Client: Which surface of the target does the binder cover?

Consultant: A largely helical face of a DUF2019 domain-containing protein from Acetivibrio, mixing hydrophobic patches with charged side chains. All structures and outcomes here are model predictions, untested by experiment.

Client: Here is the target: MKKKLSAEEIRSQYIKSLLIIEKSNLEGEYKIGNKEGKKIIKLFKLLEEDIDLAKEVLPSLFEHESVKVKICVAAHCLALEIFEEQAVDILEKISELNLRVFSFEAEMTLKVWREQVFKSLSEVKRKYGITSKVTQFRLVWPFFLLMLDIP

And the starting minibinder: SLFDRAKQASRELNEAVKEADNWEDLKRKAREIIKENGLPPKYAEYAIYGIAMALGLDEEVEKFEKEN

Predicted starting complex, target first:
């Protein structure tokens, strides 16, 4: 029987996977980063199915010291349409910090989110054959950077 | 710099996701974008993998992992 994860368990798993992704980004270990990215996608799907749980899990993560945790939580809040003002504020601040890959990731996250407000997701889903109800397209740009082997 | 070229390619890839007609067209555009930005060809394949994973194209993700 599948046991539901508590908010604390989900929060802990977000942090664990995102710290691994952060290290992978800094070291160019794209396979490790992509594997952990799949775990983050599964966690996000749990929050998408239960918005009250998302509201319990995500806000405390804005305060985490890791830039990668901040970026991911902000992106997920934008995708869930909660805490959007805080998410935009954090992404704007990080985009201005000259943290190379991370500042660029924040910039692209904001750009895609702002642009997607004005575009039909049904057209994107149709042409790529996406049948999932999950809006995974809004999560794409963090993984672009994992594919670039940048010293 | 390599980093500057990677950033420009990433911006062009984002536009290509919106402009492409289908998955095969996207892959062709991605390879062209990487080449035209003077980046190693392997960056195109990794970018395609990351896009497939982010879009939830499970069959395409599995194909890439089998080959690599």
């Amino acid at each position: 029987m599948k046991k539901k994860l508590s908010a604390e368990e989900i929060r802990s798993q977000y942090i664990k996977s995102l710290l691994i992704i952060e290290k992978s980004n800094l070291e160019g270990e794209y396979k490790i980063g992509n594997k952990e990215g799949k775990k983050i996608i599964k966690l996000f799907k749990l929050l998408e199915e239960d918005i009250d749980l998302a509201k319990e899990v995500l806000p405390s993560l804005f305060e985490h010291e890791s830039v990668k945790v901040k970026i991911c939580v902000a992106a997920h809040c934008l995708a869930l349409e909660i805490f959007e003002e805080q998410a935009v504020d954090i992404l704007e601040k990080i985009s201005e910090l000259n943290l190379r890959v991370f500042s660029f990731e924040a910039e692209m996250t904001l750009k895609v989110w702002r642009e997607q407000v004005f575009k039909s997701l049904s057209e994107v889903k149709r042409k790529y054959g996406i049948t999932s109800k999950v809006t995974q397209f809004r999560l794409v740009w963090p993984f672009f950077l994992l594919m670039l082997d940048i010293p | 710099s390599l980093f500057d070229r990677a950033k420009q390619a990433s911006r062009e890839l984002n536009e290509a996701v919106k402009e492409a007609d289908n998955w095969e067209d996207l892959k062709r555009k991605a390879r062209e974008i990487i080449k035209e930005n003077g980046l190693p060809p392997k960056y195109a394949e990794y970018a395609i993998y990351g896009i497939a994973m982010a879009l939830g194209l499970d069959e395409e993700v599995e194909k890439f992992e089998k080959e690599n």

The first round puts methionine in place of both binder Leu26, which rests on target Tyr128, and Ala54, which grazes target Gln136 and Phe137. Affinity-enhancing, reducing or neutral?

Consultant: Neutral, as predicted against the start, which remains the running best. Met26 keeps the same partner and Met54 reaches target Phe143, but binder Met53 leaves target Lys38, perhaps cancelling any gain.

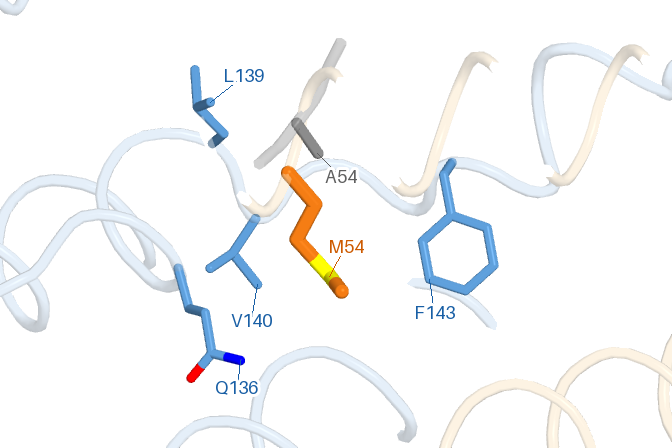
Methionine in place of Ala54 near target Leu139 and Phe143, with the old side chain gray, the new orange and target residues blue. In every panel, a dashed line is a polar contact in that particular model; the text goes by what most predictions agree on, which may be fewer bonds.

Client: Next, phenylalanine in place of Tyr46, which hydrogen-bonds and packs with target Tyr30, and arginine in place of Leu57, which brushes target Tyr128 and Ile130. Gain, loss or wash?

Consultant: A predicted wash, so neither stays. Phe46 packs against target Tyr30 and Met147, while Arg57 hydrogen-bonds to the target's Tyr128 backbone. The hydroxyl at 46 may be dispensable, or Arg57 may compensate.

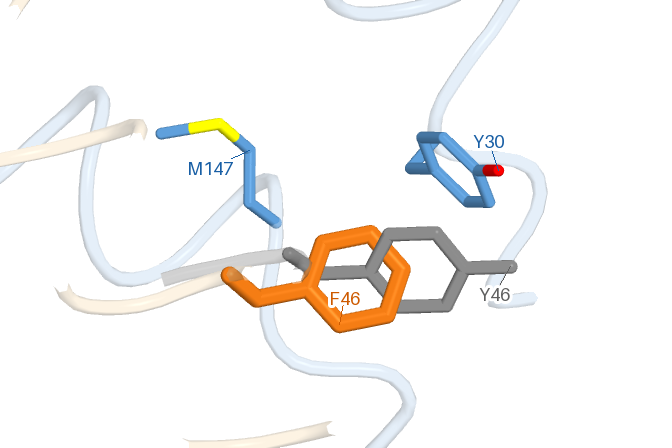
Phenylalanine in place of Tyr46, with target Tyr30 and Met147.

Client: Before I order tryptophan in place of that same Tyr46, with leucine in place of the lightly engaged Ala54, do they hurt binding?

Consultant: No, they model as essentially neutral and are set aside. Trp46 lies against target Tyr30 and Lys31, and Leu54 against target Arg138 and Leu139. Extra bulk apparently fits without paying off.

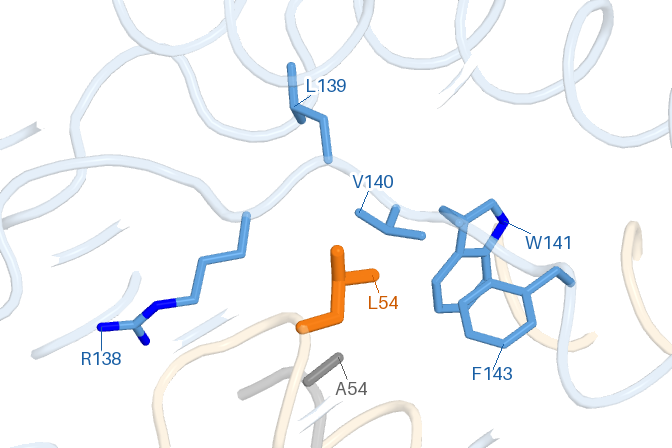
Leucine in place of Ala54, with target Arg138 and Leu139.

Client: Take tyrosine in place of Asn14, which touches target Met108, and leucine in place of Ile51, which has no steady target partner. Is binding intact?

Consultant: Yes, and predicted to improve, so both enter the running best. Tyr14 spreads across target Met108, Lys111, Val112 and Phe143 and hydrogen-bonds to target Glu115. Leu51 still has no partner. A ring with a polar tip plausibly suits this mixed patch, though neither edit is isolated.

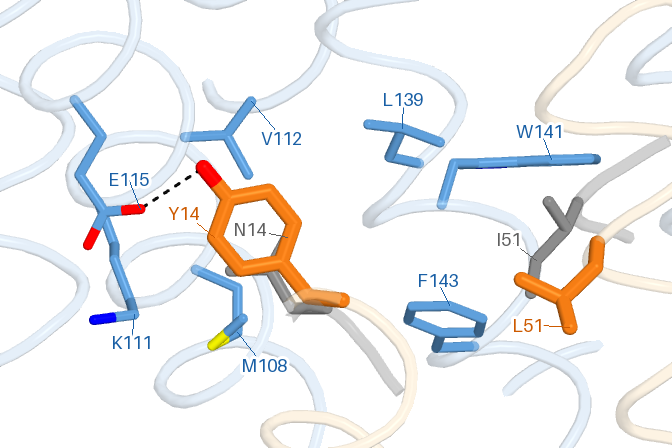
Tyrosine in place of Asn14 and leucine in place of Ile51, with target Met108, Val112 and Glu115.

Client: Would lysine in place of Ala6, now against target Met147, mature affinity?

Consultant: Yes, by prediction, and it is carried forward. Lys6 packs against target Leu148 and hydrogen-bonds to its backbone. The binder shifts, and its Tyr43 bonds to the target's Ile150 backbone. Lysine's long stem and amine probably help secure this end of the target.

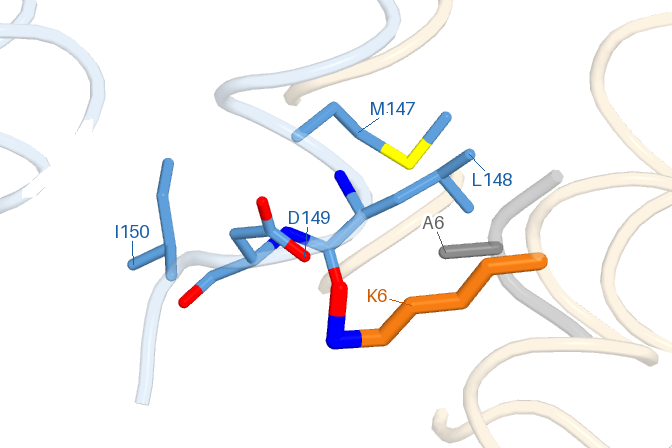
Lysine in place of Ala6, with target Met147 and Leu148.

Client: Consider isoleucine in place of Phe3, which covers target Arg100 and Val101, and tyrosine in place of Leu57, now against target Ile130. Do they raise, lower or preserve binding?

Consultant: They lower predicted binding and are dropped. Tyr57 keeps its partner and bonds to the target's Tyr128 backbone, but Ile3 has no steady contact. Losing the ring's reach is the likelier cause.

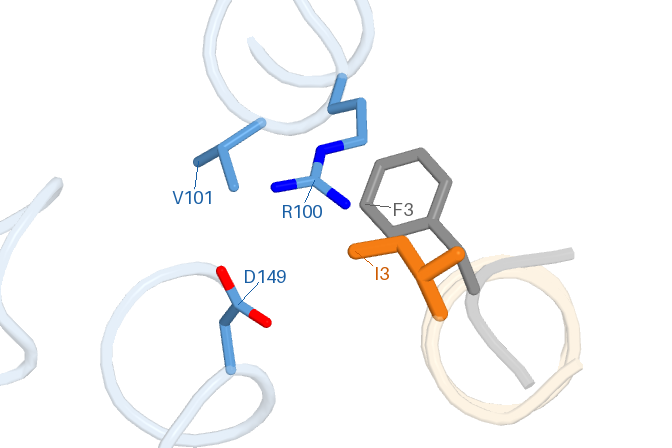
Isoleucine in place of Phe3, with target Arg100 and Val101.

Client: How would you categorise tyrosine in place of Lys6, which holds target Leu148, with serine in place of Leu26, on target Tyr128?

Consultant: Affinity-reducing in the model, so neither is kept. Tyr6 meets target Phe104, Leu146 and Leu148 without the backbone bond, and Ser26 hydrogen-bonds to target Tyr128. The binder moves, and its Tyr43 and Tyr46 release target Ile150, which may outweigh the new contacts.

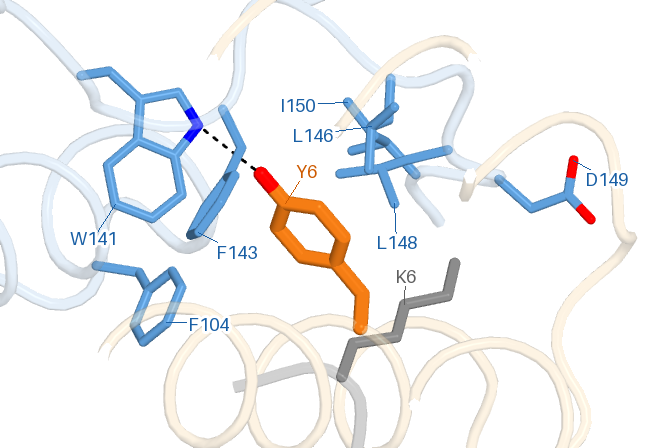
Tyrosine in place of Lys6, with target Phe104, Leu146 and Leu148.

Client: A quick check on threonine in place of Asn22, which skims target Lys127 and Tyr128, and valine in place of Tyr46, now against target Tyr30, Met147 and Ile150. Gain, loss or wash?

Consultant: A computed loss, and both are discarded. Thr22 stays peripheral, Val46 retains only target Tyr30, and the binder shifts. Since phenylalanine and tryptophan were tolerated earlier, position 46 probably needs a large ring.

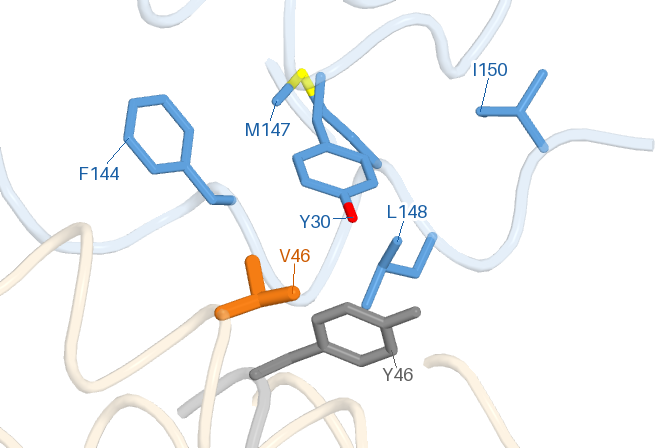
Valine in place of Tyr46, with target Tyr30, Met147 and Ile150.

Client: Suppose I order asparagine in place of Tyr49, which leans on target Tyr30 and hydrogen-bonds to target Asn34, and methionine in place of Leu51, now touching target Phe144. Any harm?

Consultant: Yes, predicted binding suffers, so the running best stands. Met51 keeps its partner, while Asn49 makes only a hydrogen bond to target Tyr30. That may be poor compensation for aromatic packing.

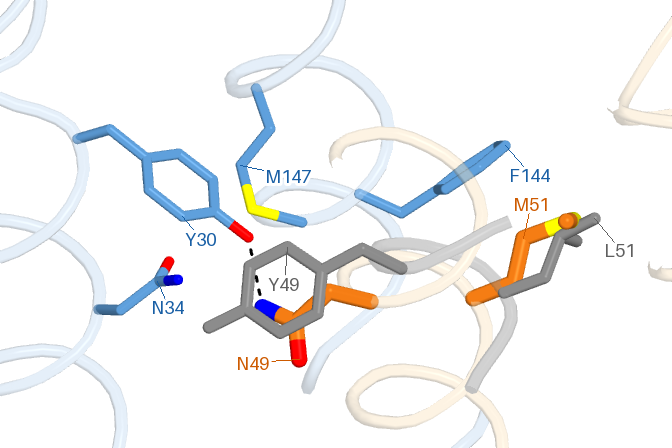
Asparagine in place of Tyr49 and methionine in place of Leu51, with target Tyr30, Asn34 and Phe144.

Client: Does binding survive tryptophan in place of Ser10, on target Phe104, with phenylalanine in place of Tyr43, which touches target Leu148 and bonds to the target's Ile150 backbone?

Consultant: It is predicted to be impaired, and both go. Trp10 still meets target Phe104, but Phe43 cannot make the bond and scarcely reaches target Leu148. Either the added bulk or the missing hydroxyl could explain the accompanying shift in position.

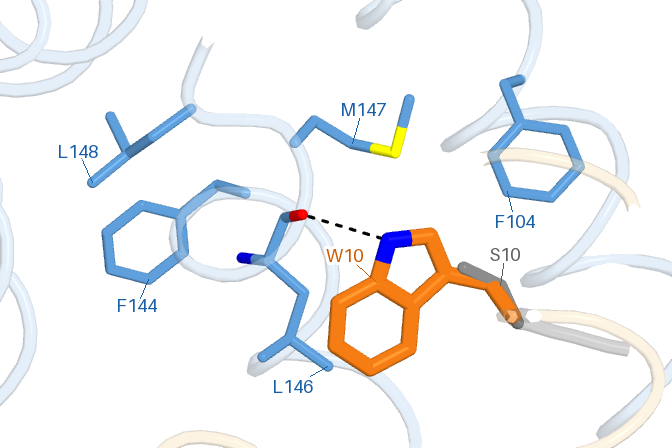
Tryptophan in place of Ser10, with target Phe104 and Leu148.

Client: Would phenylalanine in place of Lys7, also on target Phe104, and serine in place of Glu65, which grazes target Lys38, mature affinity?

Consultant: No, predicted affinity erodes sharply, and neither stays. Phe7 adds target Arg100 and Val101, and Ser65 remains marginal, but binder Tyr49 and Met53 lose target Asn34, and Tyr49 also loses target Tyr30. Both edits remove charges, which might matter, though the contacts don't fully explain so large a drop.

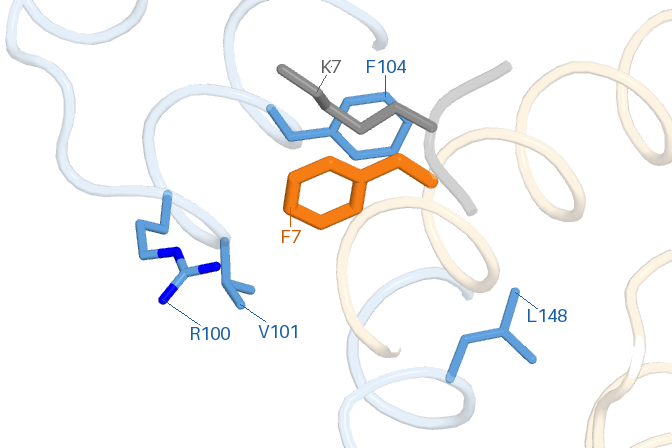
Phenylalanine in place of Lys7, with target Arg100, Val101 and Phe104.

Client: Now tyrosine in place of Lys18, which salt-bridges target Glu115 and bonds through the backbone to target Lys127, and serine in place of Glu19, which brushes that lysine. Is binding raised, lowered or preserved?

Consultant: Raised, the model says, and both join the running best. Tyr18 keeps the backbone bond and packs against target Lys119 and Val124, while Ser19 stays peripheral. Binder Glu15 gains a salt bridge to target Lys119. These gains seem to outweigh the lost bridge, though the edits share credit.

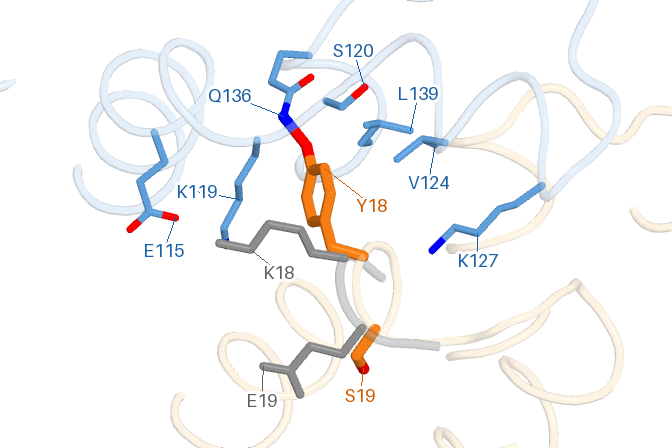
Tyrosine in place of Lys18 and serine in place of Glu19, with target Lys119, Val124 and Lys127.

Client: Categorise arginine in place of Phe3, the ring over target Arg100 and Val101.

Consultant: Affinity-reducing by prediction, so Phe3 stays. Arg3 loses target Val101 and sets a positive charge beside target Arg100. Together with the isoleucine round, that suggests a need for a broad, uncharged side chain.

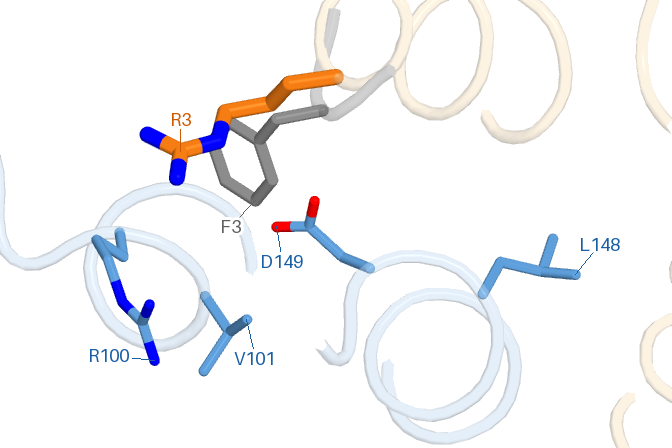
Arginine in place of Phe3, with target Arg100 and Val101.

Client: Phenylalanine in place of Ala9, which lacks a steady target contact, and aspartate in place of Lys42, which skims target Ile150: gain, loss or wash?

Consultant: A modelled loss, and neither is retained. Neither new residue steadily touches the target, yet binder Tyr43 and Tyr46 let go of target Ile150. The effect is presumably indirect.

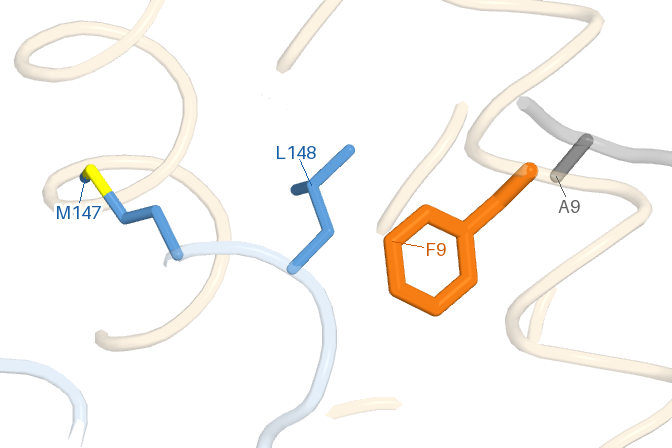
Phenylalanine in place of Ala9, with target Met147 and Leu148.

Client: Would it hurt to put phenylalanine in place of both Tyr14, hydrogen-bonded to target Glu115 beside target Met108, and Leu55, against target Tyr128 and Ile130?

Consultant: Yes, predicted binding suffers badly, so both are dropped. Each ring keeps the old packing, but the bond to target Glu115 disappears, as does binder Tyr43's to target Ile150. The hydroxyl at 14 probably matters, although bulk at 55 could contribute.

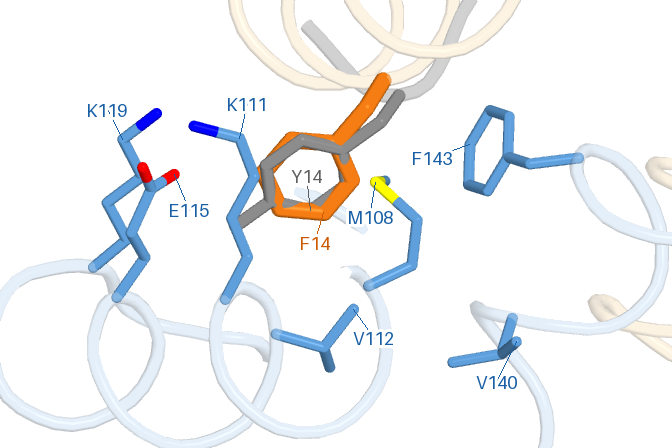
Phenylalanine in place of Tyr14, with target Met108, Val112 and Glu115.

Client: Does isoleucine in place of Leu13, currently without a steady target partner, leave binding intact?

Consultant: Yes, essentially untouched in the prediction, and Leu13 stays. Ile13 finds no partner either, which likely explains it, even though binder Tyr49 loses its bond to target Asn34.

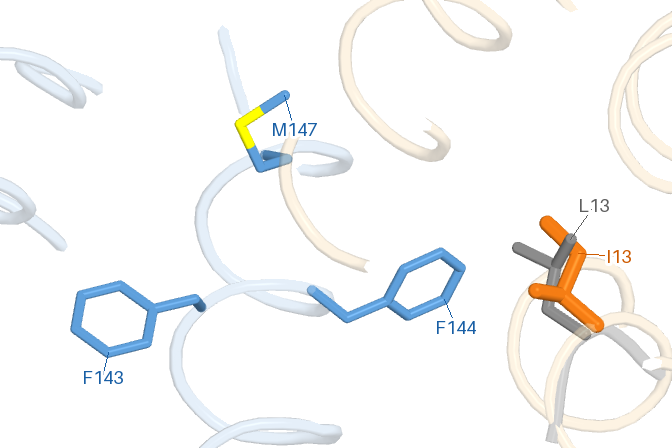
Isoleucine in place of Leu13, with target Phe143, Phe144 and Met147.

Client: Which design is best overall?

Consultant: The one carrying Lys6, Tyr14, Tyr18, Ser19 and Leu51, with a confidently modelled interface and far better predicted binding than the start: SLFDRKKQASRELYEAVYSADNWEDLKRKAREIIKENGLPPKYAEYAIYGLAMALGLDEEVEKFEKEN

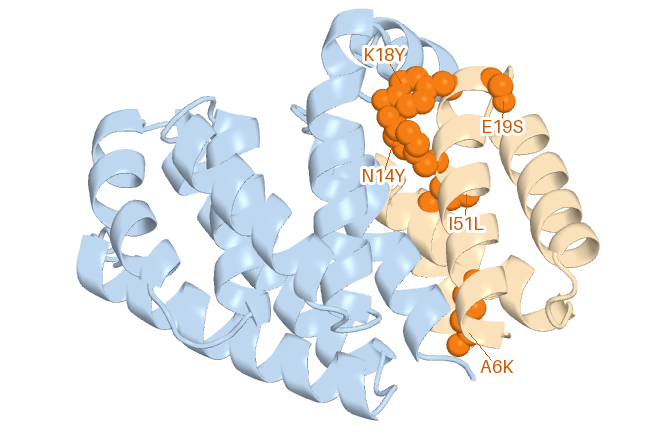
The final complex, with the target pale blue, the binder pale orange and side chains that differ from the start as orange spheres.

Client: So what does this target want?

Consultant: The predictions favor a first helix with phenylalanine at 3 over target Arg100 and Val101, lysine at 6 against target Leu148, tyrosine at 14 bonding to target Glu115, and tyrosine at 18 on target Lys119 and Val124. Binder Arg11 and Glu15 supply salt bridges. On the third helix, they favor Tyr43 bonding to the target's Ile150 backbone, rings at 46 and 49 against target Tyr30, and leucine at 55 beside target Tyr128.

They argue against shrinking those rings, placing positive charge beside target Arg100, removing the hydroxyls at 14 and 43, or adding bulk at 7 and 10 just to increase contact. Most of those warnings come from paired edits, so individual blame remains uncertain.